# Minibinder mutations against Rhodovulum alkyl hydroperoxide reductase C

The target was alkyl hydroperoxide reductase C from Rhodovulum.

Target sequence: MSIFHPSGPQDGAQIALHLPRSYRMTVPWLPRIGDIFPDFSAPTTKGPLDFHAWAETGWTVLFGQPGAFTPVCTTELASFAAAQGDFAGRGTRLIGLCVNTCTELEDWCTDIGRIFGVSVDFPMIGDRDGMLAEAFGMHHPKDAGPVPIRKTFILDPALHVRMILSYPARIGRNTEETLRILDALQAQDRLDVATPADWVPGADFLVPASFDRARADAVFGDDWTEIRPYLRVVNAQMHDPASRPGNVLRPPTAAD

Starting minibinder: MKIVRMTLRLQSPEGEEMLYIADFFAPYNIPEALLEARAKSNHRHALKQLGPEWELIAFRQEDL

A model of the two together, with the target as the first chain:
Amino acid sequence: MSIFHPSGPQDGAQIALHLPRSYRMTVPWLPRIGDIFPDFSAPTTKGPLDFHAWAETGWTVLFGQPGAFTPVCTTELASFAAAQGDFAGRGTRLIGLCVNTCTELEDWCTDIGRIFGVSVDFPMIGDRDGMLAEAFGMHHPKDAGPVPIRKTFILDPALHVRMILSYPARIGRNTEETLRILDALQAQDRLDVATPADWVPGADFLVPASFDRARADAVFGDDWTEIRPYLRVVNAQMHDPASRPGNVLRPPTAAD
Amino acid sequence: MKIVRMTLRLQSPEGEEMLYIADFFAPYNIPEALLEARAKSNHRHALKQLGPEWELIAFRQEDL
């Protein structure tokens, strides 16, 4: 694709990238958005699990945690456990991964139940040797030893990676953000839409940039409006049955 | 985002008036272009129920 842009004084500067020598020697393959997530077998708190067989036919949220019986992880696991019904209502299953034995994870889930009044009904992978955490990029290599990364993968029913979230060790993840992203991805698949910045469920969508007018008309009918050729808005309340609040059509009254 | 109520005032050629009221999510600082686009979209939807000859004579919005 070629786009002509007029040159100005600032366009004479060249782009330079200065990579450390070590950077090139340590870049492993990790799952990327669009990849099929790797298959694996692992012990879990719900018994041994063959991942693709377990995950097929539905959405999956796979989240890694640095370890059991630590404060950030405990609040995260309790929060995901409290939201199990919300994920299930979206056709989505949860699965966690910790660098722990299954016995440790079972004891931890029992204790979370006592503290928070929730039941962890989804499997927790006992990745005792850290093999899966390393394979999925849940540690950053450093000279003083690996630094944990709170990584979350959202996988569709065909096991494609649809979203990757990476949080530093001291920042707890936001369960509502995970649900928001899942809603956006499922809306994309159902409605062929893009979401604007700061989108929440029920808000308007965007016509994807790749759609020409004929395709926008075919997919959205008259439910879209052009602000600019590159900014076209889909009225969610007209186009998405799930976003349908009551519209009111009535005569004016004296109070109007 | 915030919830905004938009009220359209529509008029038939015979002088009948109708209000079309719909709530939508919008940015806290709503650009005028977004308000205009939403009013056009809501007007098109109202015409599906009222008929194509009804004109939009005013619209207003309020934060909920």

All structures and mutation effects came from computation and interface scoring rather than from experiment.

## Step 1: Met1Pro/Phe25Tyr/Pro31Phe

Met1Pro/Phe25Tyr/Pro31Phe was expected to give a much stronger binder than the starting sequence and became the working design. On the binder's second strand, Tyr25 kept the phenylalanine's contact with target Gly202 and also reached Arg244 and Pro245. Pro1 lay against target Val200 as methionine had, loop position 31 made no lasting contact with either residue, and binder Asn42 lost its hydrogen bond to target Asn235. Tyrosine's longer reach may have helped, but no mutation was tested alone.

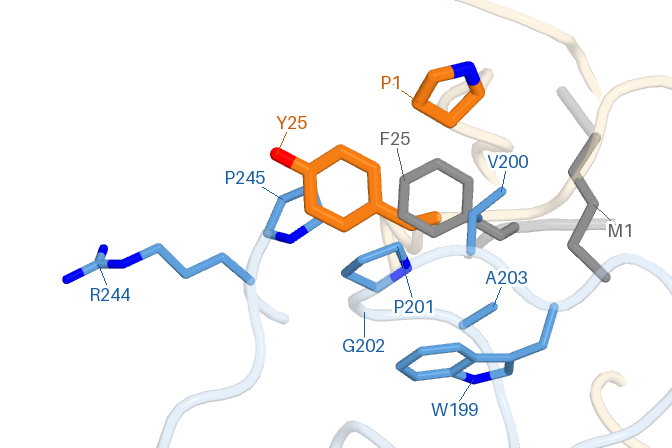
Phe25Tyr and Met1Pro near target Val200, Gly202, Arg244 and Pro245, with old side chains gray, new ones orange and target residues blue. Dashes in these pictures mark polar contacts in a single prediction; some don't hold up in repeat predictions, and the text doesn't count them.

## Step 2: Leu19Glu/Tyr25Pro

Leu19Glu/Tyr25Pro was far inferior to the working design by the score and was discarded. The complex could not be modelled reliably. Binder Leu19 had formed a backbone hydrogen bond with target Arg250 and rested against Pro252 and Asp256, so glutamate may have been repelled by that aspartate. Proline, lacking a backbone NH, may also have distorted the binder's second strand.

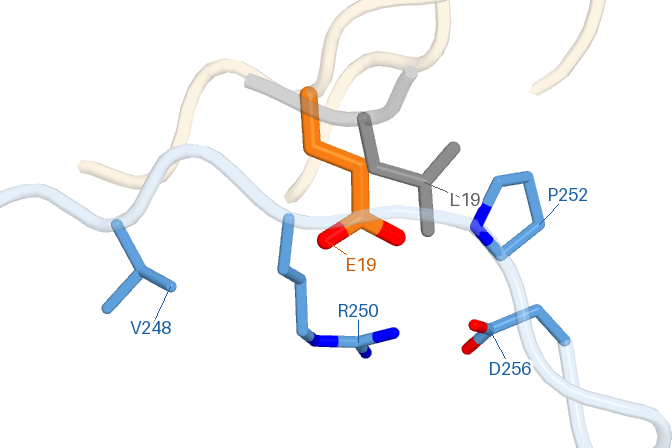
Leu19Glu near target Arg250, Pro252 and Asp256, with the variant superimposed on the earlier pose.

## Step 3: Asp23Tyr/Arg38Gln

Asp23Tyr/Arg38Gln was predicted to be a much weaker binder and was not kept. In the binder's helix, Gln38 preserved arginine's hydrogen bonds to target Asn235 and Gln237 but, being neutral, could not form its salt bridge with Asp204. On the second strand, Tyr23 only grazed the target, losing the aspartate's backbone hydrogen bonds with Gln237 and Gly246. Either loss could have contributed.

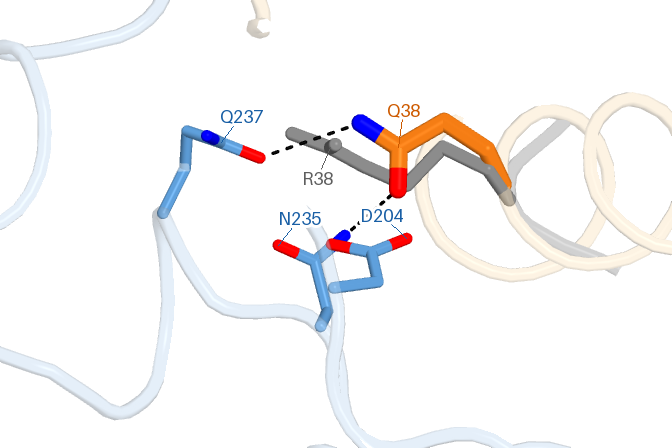
Arg38Gln beside target Asp204, Asn235 and Gln237.

## Step 4: Met6Gln/Met18Tyr

By the score, Met6Gln/Met18Tyr was superior, and it became the working design. Binder position 6, on the first strand, had no stable target contact before or after. Tyr18, on the second, covered target Leu249, Arg250 and Pro251, just as methionine had. A flat, less flexible ring may fit this largely nonpolar patch better, although the unchanged contacts did not explain the gain.

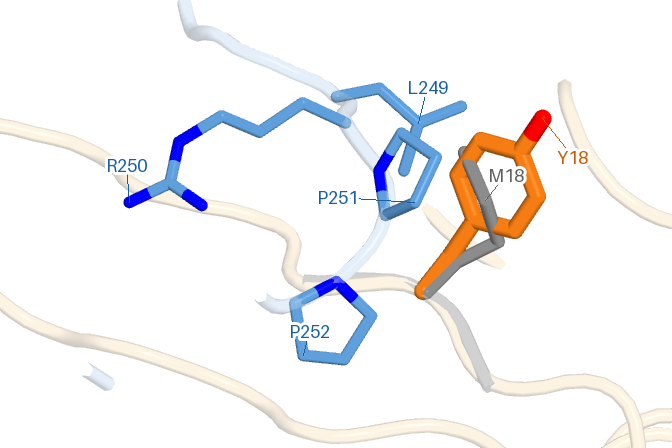
Met18Tyr against target Leu249, Arg250, Pro251 and Pro252.

## Step 5: Tyr18Ile/Asp23Tyr/Leu50Ile

Much weaker binding was expected for Tyr18Ile/Asp23Tyr/Leu50Ile, which was rejected. The shorter Ile18 no longer reached target Pro251, and Tyr23 again lacked the backbone hydrogen bond with target Gln237. Helix residue Ile50 retained leucine's contact with target Leu249, but binder Gln49 lost its own, and binder Arg9 left target Pro252. Packing around the target's strand thus thinned at several points.

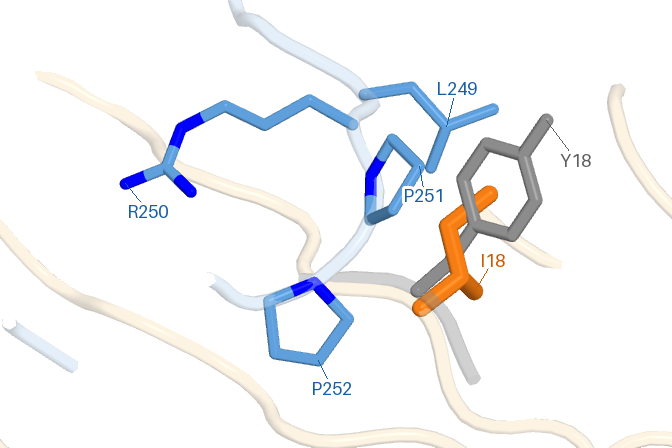
Tyr18Ile beside target residues Leu249 to Pro252.

## Step 6: Ala37Tyr/Arg38Gln

The Ala37Tyr/Arg38Gln variant scored far below the working design and was dropped. Binder Ala37 had sat against target Thr225, Ile227 and Val233, but neither Tyr37 nor Gln38 held a lasting contact. Binder Pro1, Lys40 and Ser41 also lost packing. Because Gln38 had kept its hydrogen bonds in step 3, the bulky tyrosine may have pushed the helix away.

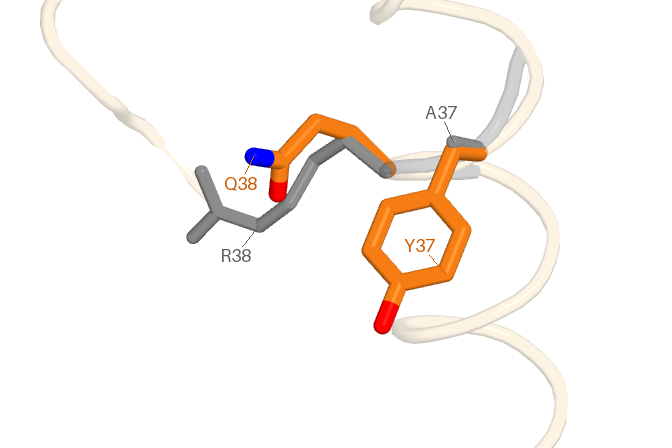
Arg38Gln and Ala37Tyr with the old binder superimposed on the new pose, where no target residue is near enough to be drawn.

## Step 7: Ala26Val/Ser41Arg

Ala26Val/Ser41Arg gave a far inferior score and was set aside. Binder position 26, on the second strand, remained marginal to the interface. In the helix, Arg41 kept serine's hydrogen bond to target Asn235 and added contact with Asp223, while binder Ile3 reached target Arg244. However, binder Arg38 lost its hydrogen bond to Asn235 and its packing against Gln237, suggesting that the second arginine crowded it.

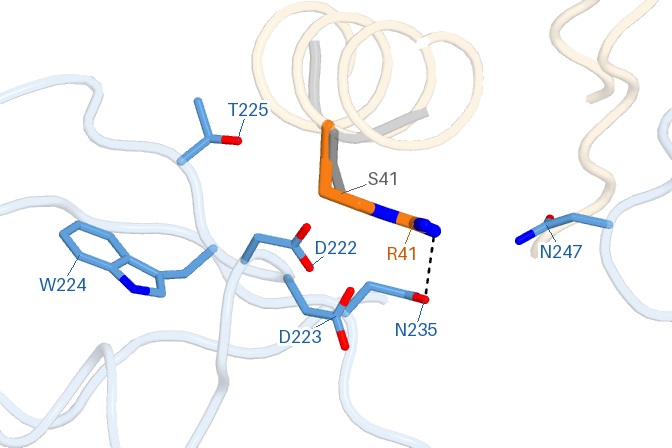
Ser41Arg near target Asp223, Thr225 and Asn235.

## Step 8: Phe24Tyr/Ala37Ser

A weaker binder was predicted from Phe24Tyr/Ala37Ser, so the working design stood. On the binder's second strand, Tyr24 lay against target Asp204 instead of Gln237, and binder Arg38 lost its packing with that aspartate. Ser37 lost target Thr225 and placed a hydroxyl beside nonpolar Ile227 and Val233, probably a poorer match. New contacts from binder Tyr28 and His45 did not compensate.

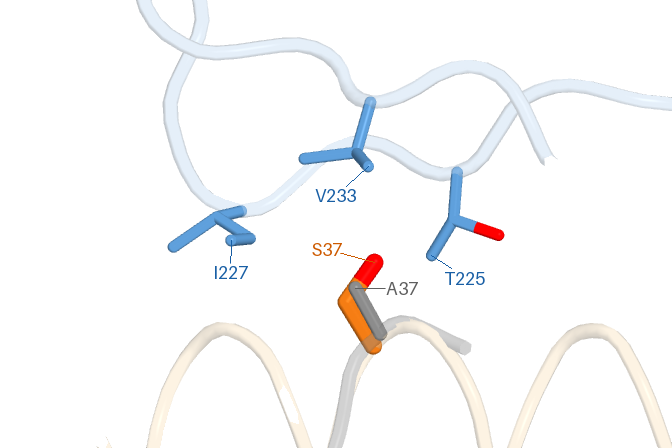
Ala37Ser facing target Thr225, Ile227 and Val233.

## Step 9: Arg9Tyr/Tyr18Trp/Phe24Asn

Arg9Tyr/Tyr18Trp/Phe24Asn was far inferior by the score and went no further. Trp18 covered the same target residues as tyrosine, but first-strand Tyr9 gave up arginine's contact with target Pro252, and Asn24 did not replace the ring's packing against target Gln237. Binder Arg38 lost target Asn235, to which binder Asn42 now bonded. Phe24 may therefore help position Arg38, though the mutations' effects could not be separated.

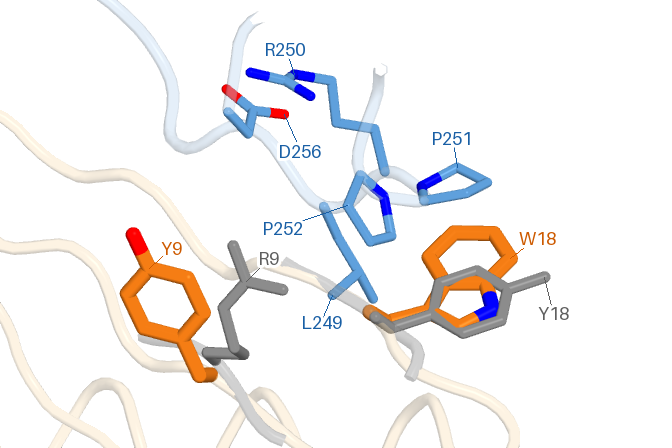
Tyr18Trp and Arg9Tyr near target Leu249 to Pro252 and Asp256.

## Step 10: Ala22Arg/Asn29Leu

Ala22Arg/Asn29Leu was expected to bind much more weakly and was not adopted. Second-strand Arg22 gained a hydrogen bond to target Gln237, which alanine had only brushed, but binder Tyr20 lost its hydrogen bond and packing with target Asn247. In the binder's loop, nonpolar Leu29 could not reproduce asparagine's hydrogen bond to target Asp198. The new bond apparently did not offset these losses.

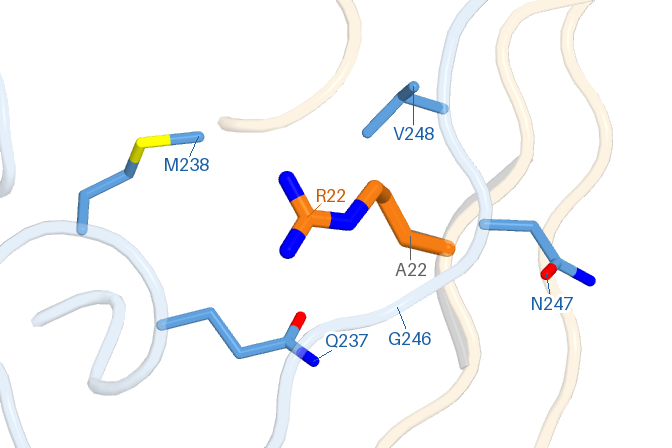
Ala22Arg near target Gln237, Met238 and Asn247.

## Step 11: Leu19Ala/Tyr20Leu/Lys48Val

The score for Leu19Ala/Tyr20Leu/Lys48Val was inferior, and the variant was discarded. Ala19 kept the backbone hydrogen bond with target Arg250 but lost Asp256, which binder Thr7 and Arg9 now touched. Leu20 still lay against target Asn247 and Leu249, without tyrosine's hydrogen bond to the former. In the helix, Val48 removed the salt bridge with target Asp222. The lost polar interactions plausibly accounted for the decline.

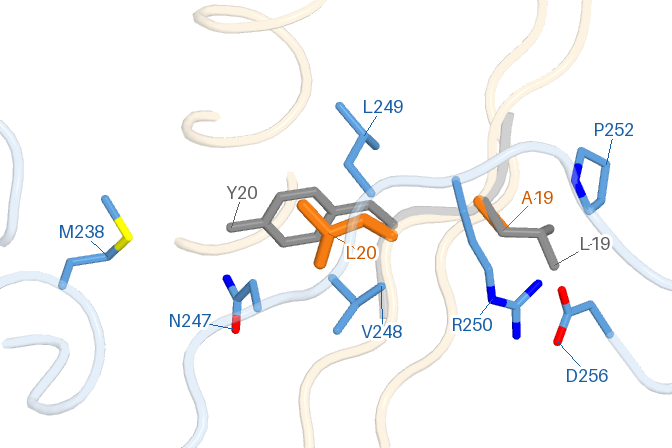
Leu19Ala and Tyr20Leu along target Asn247 to Arg250, near Pro252 and Asp256.

## Step 12: Arg38Thr/Arg60Asp

With Arg38Thr/Arg60Asp, expected binding was weaker, and the working design was retained. Thr38 made a hydrogen bond to target Asp204 but lost the salt bridge and the bonds to Asn235 and Gln237, although binder Asn42 picked up Asn235. Binder position 60, on the third strand, had no stable contact either way. The shorter, neutral residue at 38 was the likelier cause, though reduced overall positive charge may also have mattered.

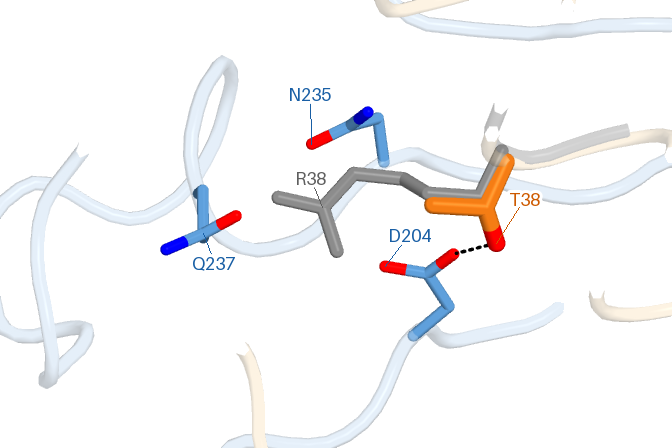
Arg38Thr facing target Asp204, Asn235 and Gln237.

## Step 13: Tyr18Leu/Ala33Gly/Lys48Ser

Tyr18Leu/Ala33Gly/Lys48Ser proved inferior by the score and was not carried forward. Leu18 retained all of tyrosine's target partners. Gly33 skimmed target Ile227 as alanine had, though glycine tends to destabilize helices, and binder Leu34 gained contact with target Pro196. The clearest loss was again the salt bridge from binder position 48 to target Asp222.

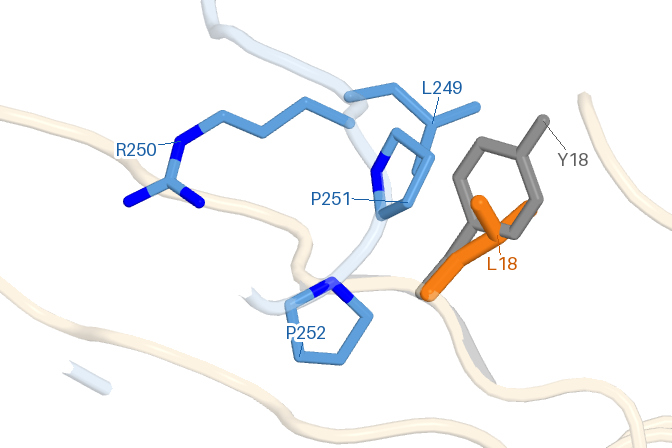
Tyr18Leu against target Leu249, Arg250, Pro251 and Pro252.

## Step 14: Asp23Gly/Phe24Val/Arg44Ile

The prediction for Asp23Gly/Phe24Val/Arg44Ile was a much weaker binder, and it was rejected. Gly23 kept the backbone hydrogen bond with target Gln237, but the smaller Val24 hardly reached that residue. In the helix, Ile44 could not replace arginine's hydrogen bonds to target Thr225 and the backbone of Asp222 and Trp224. Binder His45 gained a bond to the Asp222 backbone, while binder Pro27 lost target Val200.

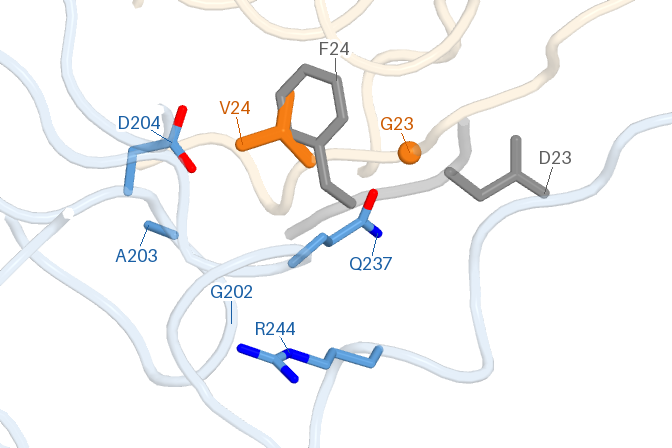
Asp23Gly and Phe24Val near target Gly202, Asp204, Gln237 and Arg244.

## Step 15: Glu17Arg/Phe24Glu/Arg38Met

Glu17Arg/Phe24Glu/Arg38Met scored far worse than the working design and was dropped. No dependable binding arrangement emerged, so new contacts were unknown. Arg17 reversed the charge of a second-strand residue that had touched target Pro252. Glu24 and Met38 would have added negative charge and removed positive charge near target Asp204, probably an unfavorable combination.

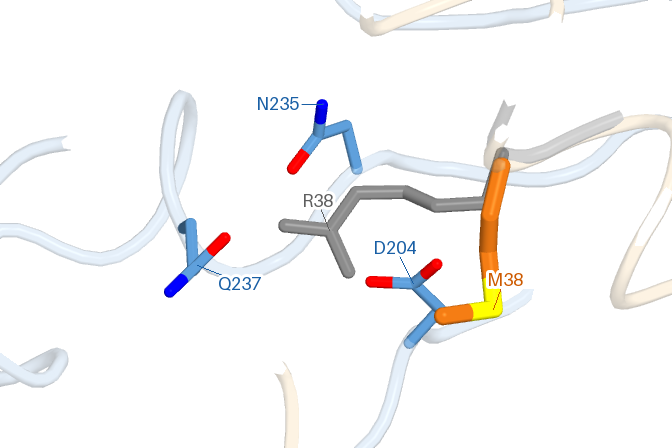
Arg38Met near target Asp204, Asn235 and Gln237, with the variant superimposed on the earlier pose.

## Step 16: Ile3Glu/Leu19Val/Ala37Phe

Ile3Glu/Leu19Val/Ala37Phe was expected to be a much weaker binder and was not retained. First-strand Glu3 gained a salt bridge with target Arg244, and Val19 preserved leucine's interactions. Phe37, however, lost target Val233, and binder Pro27, Lys40 and Ser41 lost packing while Phe31 and Leu34 gained some. As in step 6, a large ring at position 37 appeared to shift the helix.

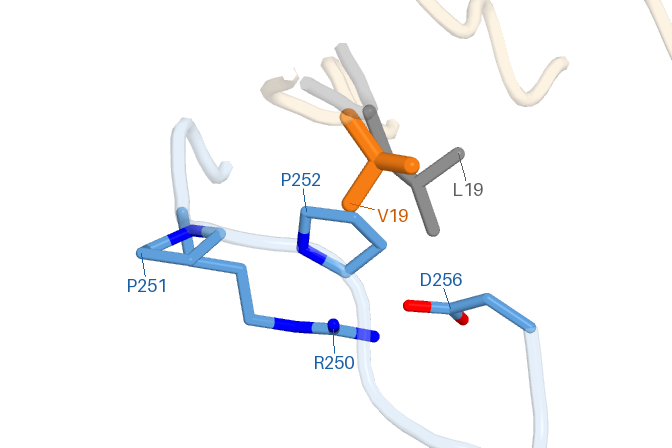
Leu19Val near target Arg250, Pro251, Pro252 and Asp256.

## Final design

The best design came from step 4 and carried Met1Pro/Met6Gln/Met18Tyr/Phe25Tyr/Pro31Phe. It was far superior to the starting sequence by the score, and its interface was predicted with confidence. Tyr25 still touched target Gly202, but its step 1 contacts with Arg244 and Pro245 did not persist.

Final sequence: PKIVRQTLRLQSPEGEEYLYIADFYAPYNIFEALLEARAKSNHRHALKQLGPEWELIAFRQEDL

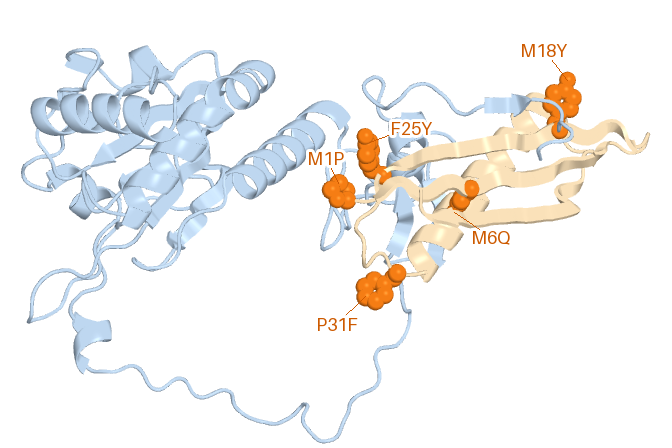
The whole final complex, with the target pale blue, the binder pale orange and side chains that differ from the start as orange spheres.

## What the predictions favor against this target

The predictions favored a binder strand paired through the backbone of Leu19 and Ile21 with target Arg250 and Val248. Along it, the preferred side chains were Tyr18 over target Leu249 to Pro251, Tyr20 bonding to Asn247, Phe24 against Gln237 and Tyr25 beside Gly202. Asp23 and the loop's Asn29 supplied hydrogen bonds to target Gln237 and Asp198.

On the binder's helix, they favored a small nonpolar residue at 37, facing target Ile227 and Val233, and a small polar one at 41, facing Asn235. Long, positive side chains suited the target's acidic and polar groups: Arg38 for Asp204, Asn235 and Gln237, Arg44 for Thr225 and the nearby backbone, and Lys48 for Asp222.

Changes to avoid included aromatic rings at binder positions 23 and 37, arginine at 22 or 41, proline at 25, replacement of Phe24 and loss of the helix's positive contacts. New polar bonds did not rescue variants that disturbed existing ones. Because every step combined mutations, these preferences for individual positions remain inferences.